Designing a minibinder for a TonB C-terminal domain

The surface this binder covers runs along an exposed strand, with a hydrophobic groove on one side and the face of a sheet on the other. It belongs to a TonB C-terminal domain-containing protein from Sphingomonas sp. LM7.

Target sequence: MDAMTRSADAAAVAAIPRAIAAAPEKGTVFPRQIYMPDLSDLYPPSALREEQQGRVHLKCTLAVAGTLKDCAVALSSGVAALDAAAFEVAKLARYSPKIVDRVPEESQVILPVLWMIME

The 72-residue starting design: NKKKYFFLFFFLYDPTSKQEKEEMVEQFMEEFRNNLKRKLKRRSDGGELEKKVRERLEDFVDDYLDWAKELN

The two are predicted to dock like this:
Amino acid sequence: MDAMTRSADAAAVAAIPRAIAAAPEKGTVFPRQIYMPDLSDLYPPSALREEQQGRVHLKCTLAVAGTLKDCAVALSSGVAALDAAAFEVAKLARYSPKIVDRVPEESQVILPVLWMIME
Amino acid sequence: NKKKYFFLFFFLYDPTSKQEKEEMVEQFMEEFRNNLKRKLKRRSDGGELEKKVRERLEDFVDDYLDWAKELN
């Protein structure tokens, strides 16, 4: 967990200044994912044993540093473990911020998370 | 005794964006293909699994877009 957080933070520190510099002088650039390790290991073991799947929608604030904060459940999966694990995903996800006329801004975003089992 | 796979997908949606469904699905498929190469090691039937995953992701996006209409 700590190593993944450091890697995610490092990726954001490297990518965000480049995204701002590359942004058009006029216009809006919407957030894009910077860091995406395979987070499937966050699938709760209890949910795997019970073959529980589902969707969780989190409503979060995306900070200019690329982190998600102040997340709340906007749509529950109906499975508490999957809802809780979605918060862990949010802690590790990094995105370039919304950029308006080359100025990065905080924004309200939705993070839909799908926990899926496939044969 | 079919092998089961488990996956996590997520995306970020800014409600003020006009991002299209097809763009979102293609981002998911890119992530899936990168992860799948690690998980399968071999190419036994990746094409059929890919089709099934695409269908589930299309449903996920459709369900999300329907849900998002209530935000307005």

Nothing here is measured: the structures are predicted, and every effect reflects a model's rating of the interface.

The binder's single strand and the loop after it pair with the target backbone from I110 to M118. Its first helix lies near target M36 and D38, and its second crosses the sheet. Each step mutates the best design so far. Below, residues belong to the binder unless marked as the target's.

Step 1 is E31N+N35Q+K52R+Y64F. In the first helix, E31 hydrogen bonds to target Q33 and N35 grazes target D38. In the second, K52 rests on target M118, and Y64 on target H57, I110 and P112. Computed binding goes up, and all four mutations carry forward. N31 loses its hydrogen bond, Q35 settles against target D38, R52 adds a bond to the backbone of target E119, and F64 keeps the same partners. The longer reach at 35 and 52 may help, though no mutation is tested alone.

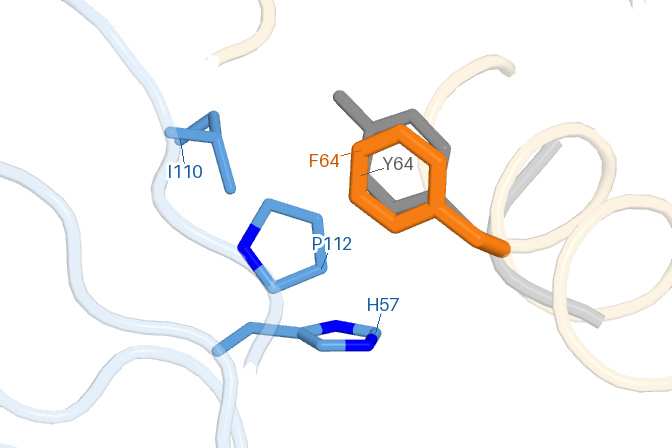
Y64F beside target H57, I110 and P112, with the old side chain gray, the new one orange and target residues blue. The close-ups each come from a single predicted structure, whose polar contacts are dashed; the description keeps to bonds found in a majority of the models.

Step 2 tries F7L+F11W+Y13L+E30H. F7, F11 and Y13 pair with the backbones of target M116, P112 and I110, while E30 touches target M36. The variant underperforms badly in silico. The binder shifts, L7 loses its pairing, and W11 bonds to target I110 instead, suggesting a strand out of register.

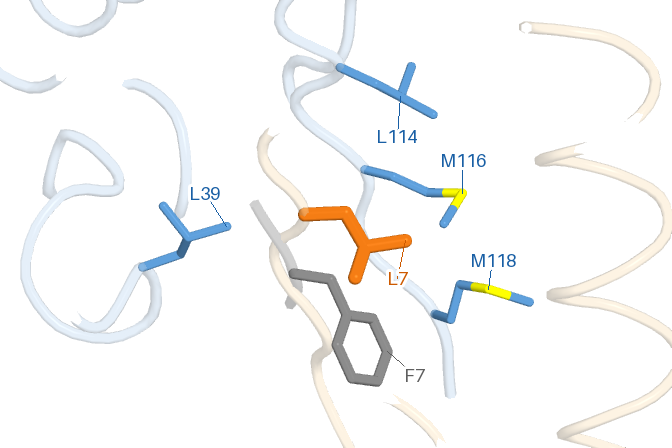
F7L with target L39, L114, M116 and M118.

In step 3, K3V+F10L+D14A+K39Q, the strand's F10 starts among target L39, V89, L111 and V113. K3 grazes the target's tail, D14 touches target F30, and K39 bonds to target S40. The set is predicted to impair binding. V3 gains a backbone bond, but A14 and Q39 lose contact, and L10 moves toward target P31 and Y95. Leucine may fill the original pocket less well.

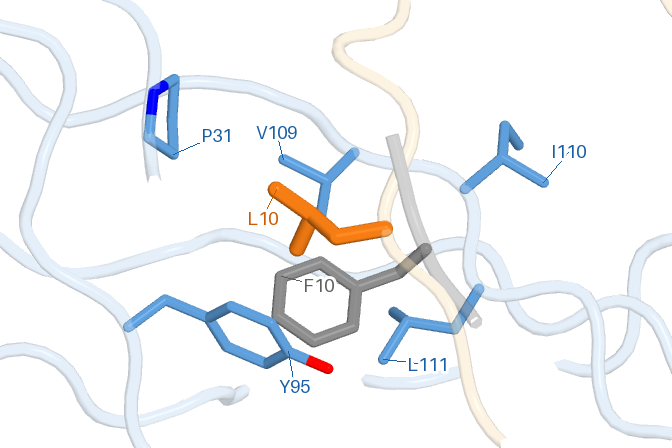
F10L near target P31, Y95 and V109, with the old binder overlaid on the new pose.

Step 4, K2H+L8Y+F10H+R43F, changes F10 and its groove neighbor L8, which contacts target L39, S40, V89 and W115. K2 and R43 are peripheral. Computed binding goes down. Y8 hydrogen bonds to the backbone of target P37 and H10 to target Y95, but those bonds may not repay the cost of burying polar groups.

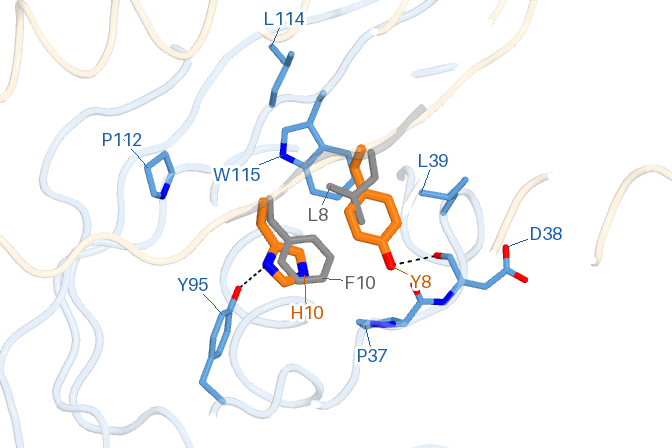
F10H and L8Y with target P37, L39, Y95 and W115.

Step 5 makes K4Y+L8V+Y13D+W67V. Besides L8 in the groove and Y13 on target I110, it alters K4, salt-bridged to target E51 and E119, and W67, which covers target H57, A74, L75 and I110. This is expected to be a much weaker binder. The pose shifts, the salt bridges at 4 vanish, D13 loses contact, and V67 retains only target H57. Several anchors probably fail together.

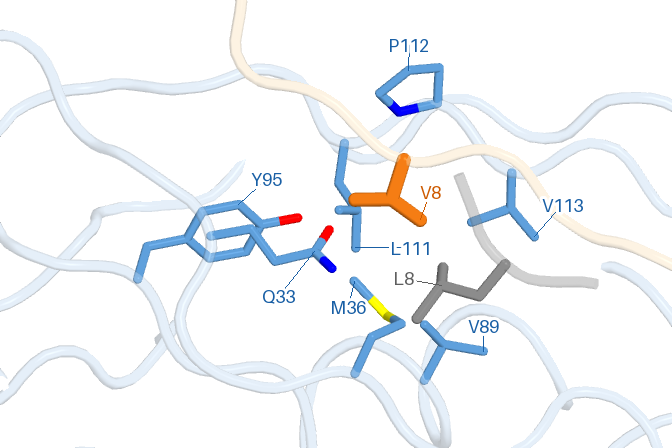
L8V near target M36 and L111, with the old binder overlaid on the new pose.

Step 6 is F7Y+F10W+N31L+K39T. F7 lies against target M116 and M118, F10 occupies the groove, N31 grazes target Q33 and M36, and K39 bonds to target S40. The design underperforms in silico. W10 and L31 both press against target Q33 and M36, but W10 leaves target L39, Y7 loses its packing against target M116, and T39 makes no bond. The new contacts apparently do not compensate.

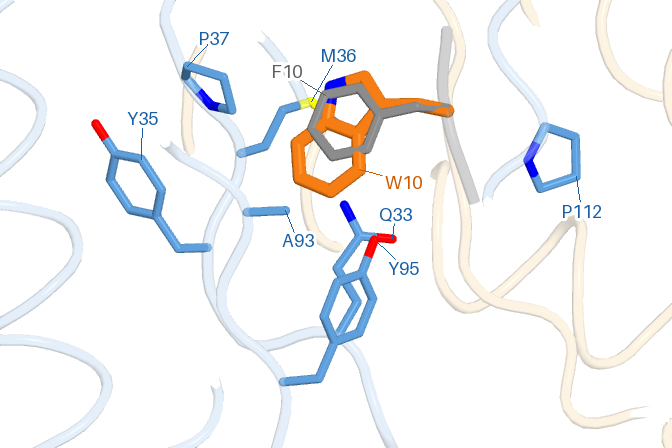
F10W with target Q33, M36 and P37.

Step 7 combines L12G+R52D. The loop's L12 nestles against target P31, Y95 and V109, and R52 holds target M118 and E119. Computed binding falls sharply. Both positions lose those contacts and the binder shifts. Glycine has no side chain to bury, and aspartate may be repelled by the target's acidic end.

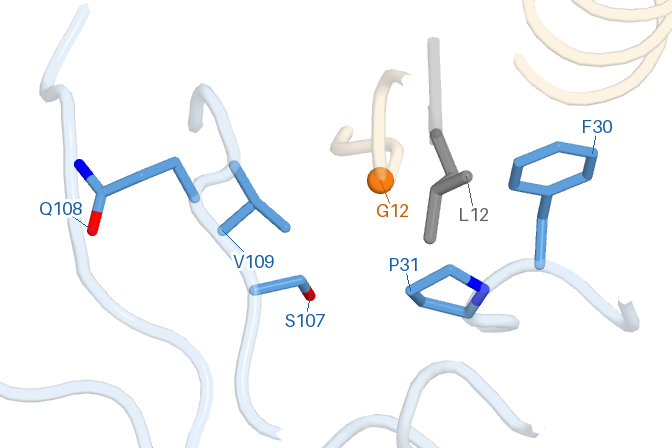
L12G near target P31, Q108 and V109, with the old binder overlaid on the new pose.

Step 8, L49M+W67F, changes both ends of the second helix, where L49 meets target M118 and W67 covers the patch around target A74. Predicted binding is about the same, so neither mutation is kept. M49 loses contact, while F67 retains target H57 and A74, which may be enough there.

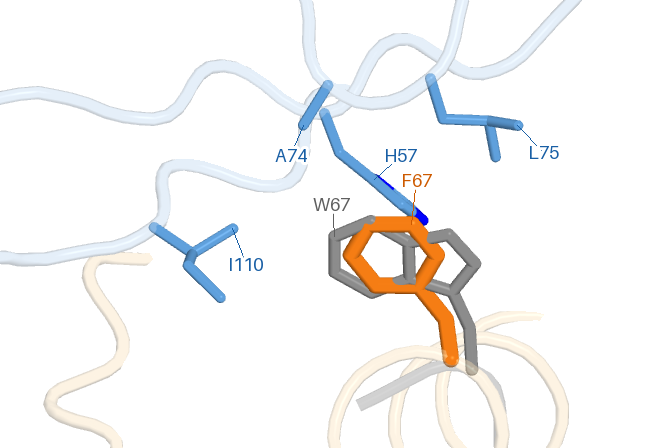
W67F with target H57, A74, L75 and I110.

Step 9 tries D14W+K39R+V53T+D63Q. D14 touches target F30, K39 bonds to target S40, V53 meets target M116 and M118, and D63 forms a salt bridge with target R55. The result is expected to be a weaker binder. W14 adds target P31, but the hydrogen bond and salt bridge disappear and T53 leaves target M118, losses that plausibly outweigh the gain.

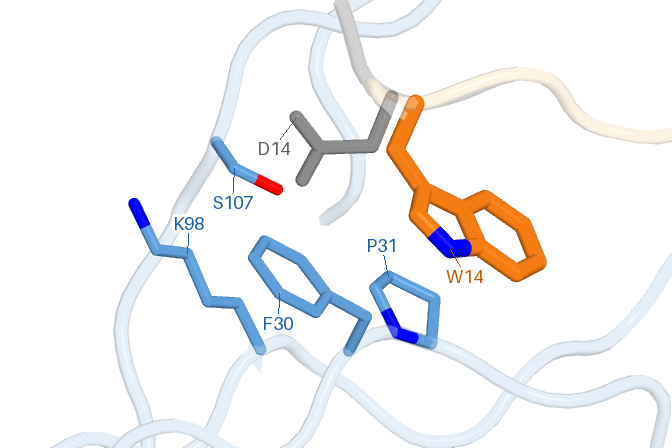
D14W with target F30, P31 and K98.

Step 10 makes L49F+L71Q in the second helix, where L49 touches target M118 and L71 target I110. It outperforms the best design so far in silico and takes its place. F49 spans target M118 and E119, while Q71 has no lasting contact. The ring's broader coverage is a plausible cause, though the two effects cannot be separated.

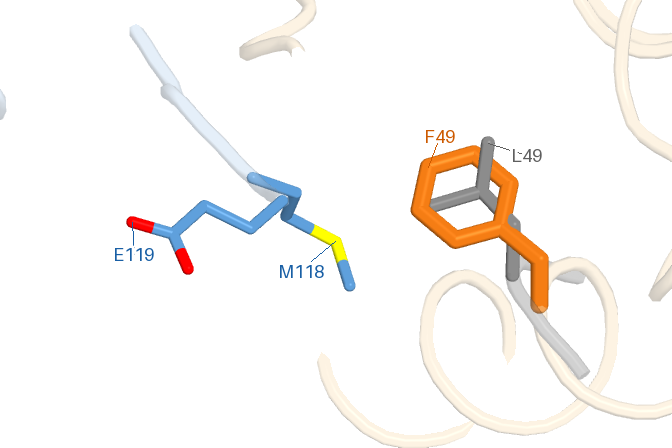
L49F with target M118 and E119.

Step 11 is F7L+Q35K+F49L+F64W. F7 rests on target M116, Q35 on target D38, F49 on the target's tail, and F64 on target H57, I110 and P112. Computed binding drops steeply. L49 only grazes target M118 and K35 turns to target M36, yet L7 and W64 keep their partners. The contacts do not fully explain so large a fall.

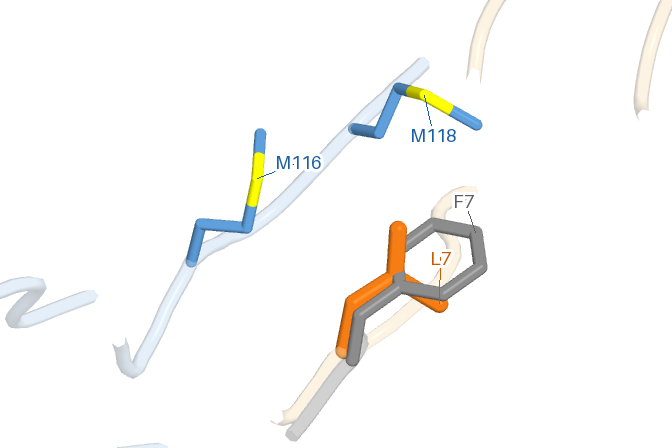
F7L with target M116 and M118.

In step 12, L8I+N34E, L8 starts in the groove by target V89 and W115, while N34 has no steady partner. Computed binding is essentially unchanged, and the pair is set aside. I8 keeps target L39 and W115 and adds target L42 and Y43, suggesting room for a similarly sized hydrophobic residue.

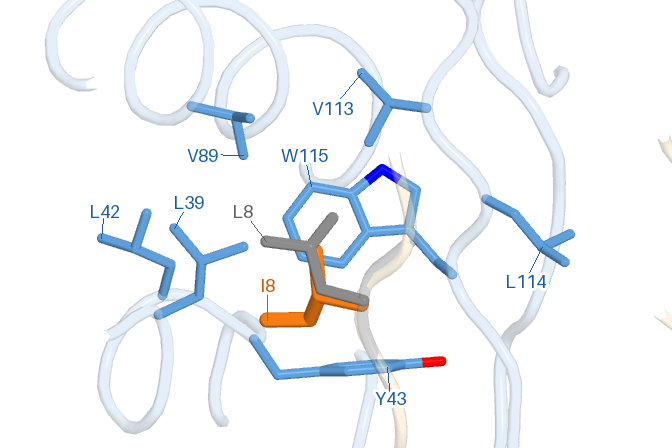
L8I with target L39, L42, Y43 and W115.

Step 13 combines T16D+W67F. The loop's T16 hydrogen bonds to target K98, and W67 sits on the sheet around target A74. The variant performs about equally in silico and is not adopted. D16 forms a salt bridge with target K98, and F67 gives up only target I110. Again the smaller ring seems adequate.

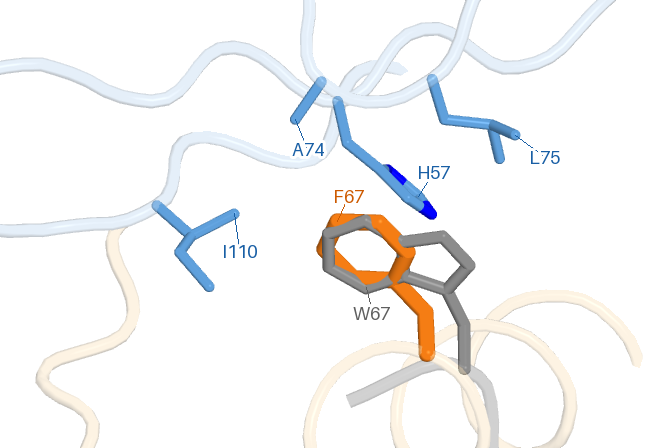
W67F beside target H57, A74, L75 and I110.

Step 14, L8H+Y13H+D63L+W67F, alters L8 in the groove, Y13 on target I110, D63 on target R55 and W67 on the sheet. It is predicted to impair binding severely. H8 bonds to the backbone of target L39 but leaves target V89, H13 keeps only its backbone bond, and L63 cannot form a salt bridge. Since W67F is tolerated in two other variants, suspicion falls on these three.

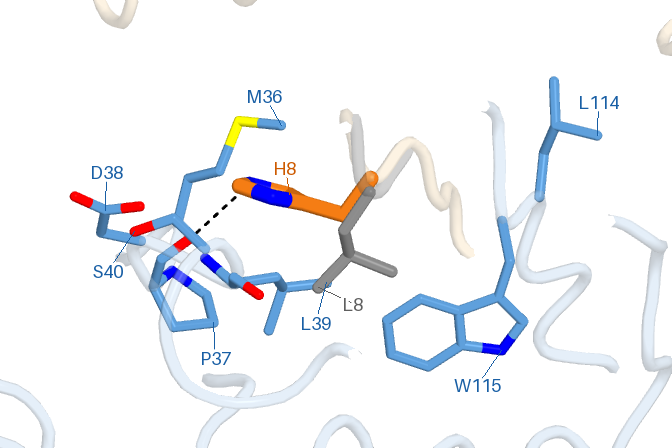
L8H with target L39, S40 and W115.

Step 15 makes L12M+V53A+F60W+F64Y. L12 fills the pocket around target Y95, V53 touches target M118, and F60 and F64 flank target P112. The design underperforms by a wide margin in silico. M12 leaves its pocket, W60 loses target V113, Y64 loses target P112, and F7's backbone bond breaks. Shape seems to matter as well as hydrophobicity.

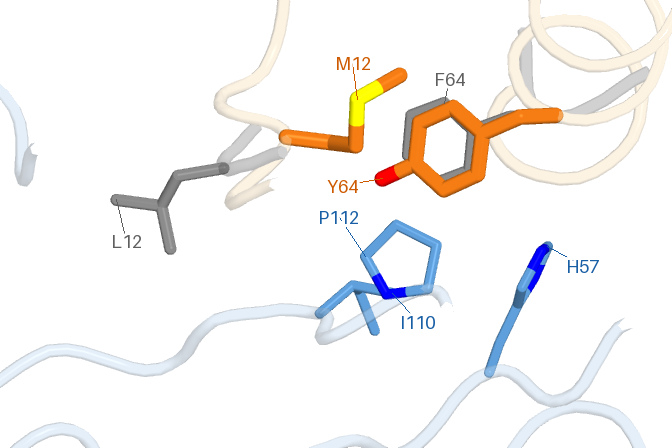
L12M and F64Y near target H57, I110 and P112, with the old binder overlaid on the new pose.

Step 16 is F10I+Y13P, replacing the ring against target V89 and the residue paired with target I110. A far weaker binder is expected. The pose shifts, leaving I10 on target Y95 and P13 on target F30. Proline lacks a backbone amide hydrogen and may break the pairing, while isoleucine may fit the groove poorly.

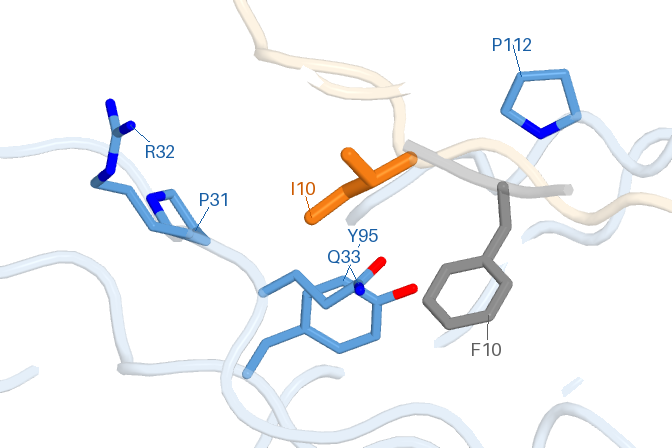
F10I near target P31, Y95 and P112, with the old binder overlaid on the new pose.

Step 17 tries F7L+Q35L+R52P+F60I. F7 meets target M116, Q35 target D38 and R52 the target's tail, while F60 spans target R55 and P112 through L114. Computed binding goes down sharply. L7 stays paired, but L35 and P52 lose contact and I60 keeps only target L114. Proline probably also disturbs the second helix.

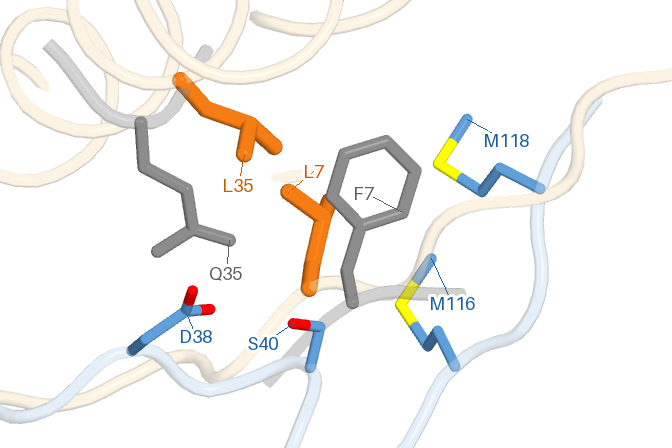
F7L and Q35L with target D38, M116 and M118.

Step 18, F10H+L12F, changes the occupants of adjoining pockets, F10 by target V89 and L12 by target V109. The pair is predicted to impair binding greatly. H10 bonds to target Y95 but loses target L39 and V113, and F12 trades target L68 and L111 for target L62. Buried polarity and extra bulk may both contribute.

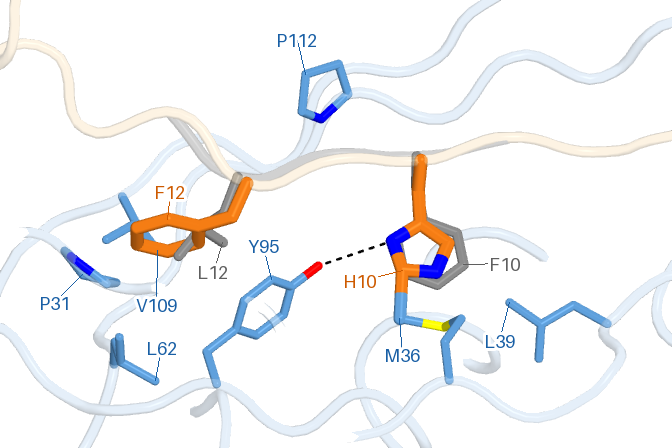
F10H and L12F with target L39, L62, Y95 and V109.

Step 19 is D14W+F49Y+R56H+W67M. D14 touches target F30, F49 the target's tail and W67 the sheet, while R56 bonds to target Q53 and leans on target M116. The variant underperforms heavily in silico. Its position on the target cannot be predicted reliably, so contacts offer no explanation.

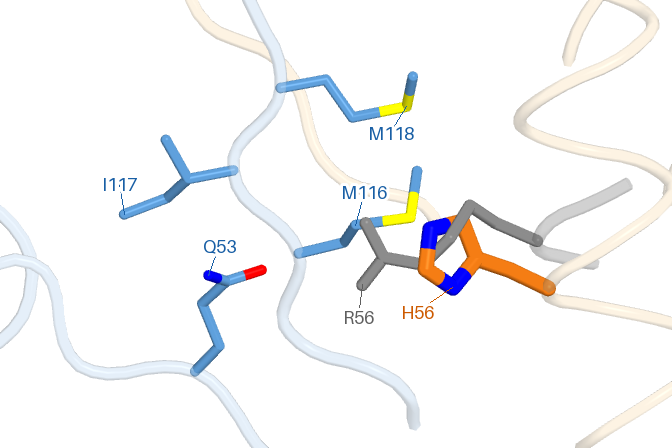
R56H near target Q53, M116 and M118, with the variant overlaid on the earlier pose.

The best design overall comes from step 10 and carries E31N+N35Q+L49F+K52R+Y64F+L71Q. Its interface is confidently predicted, and it is expected to be a much stronger binder than the start.

Final sequence: NKKKYFFLFFFLYDPTSKQEKEEMVEQFMENFRNQLKRKLKRRSDGGEFEKRVRERLEDFVDDFLDWAKEQN

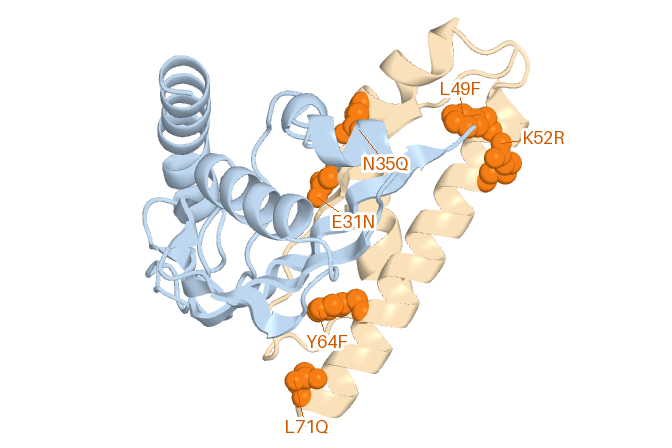
The final complex, with the target pale blue, the binder pale orange and side chains that differ from the start as orange spheres.

The predictions favor a binder whose residues 5, 7, 9, 11 and 13 pair with the target's exposed strand. Along it, they prefer phenylalanine at 7 and 10, leucine or isoleucine at 8, and leucine at 12. On the second helix, they favor F60 and F64 around target P112, tryptophan or phenylalanine at 67, and F49 with R52 at the target's tail. At the rim, K4 and D63 complement the charges of target E51 and R55.

Because the mutations come in groups, warnings about single positions remain inferences. Still, the predictions disfavor polar rings in the groove even when they add hydrogen bonds, reshaped side chains at 10, 12 and 60, and proline in the paired segment or second helix. Every variant that shifts the binder's pose fares far worse in silico, while both gains come from changing the helices and leaving the strand intact.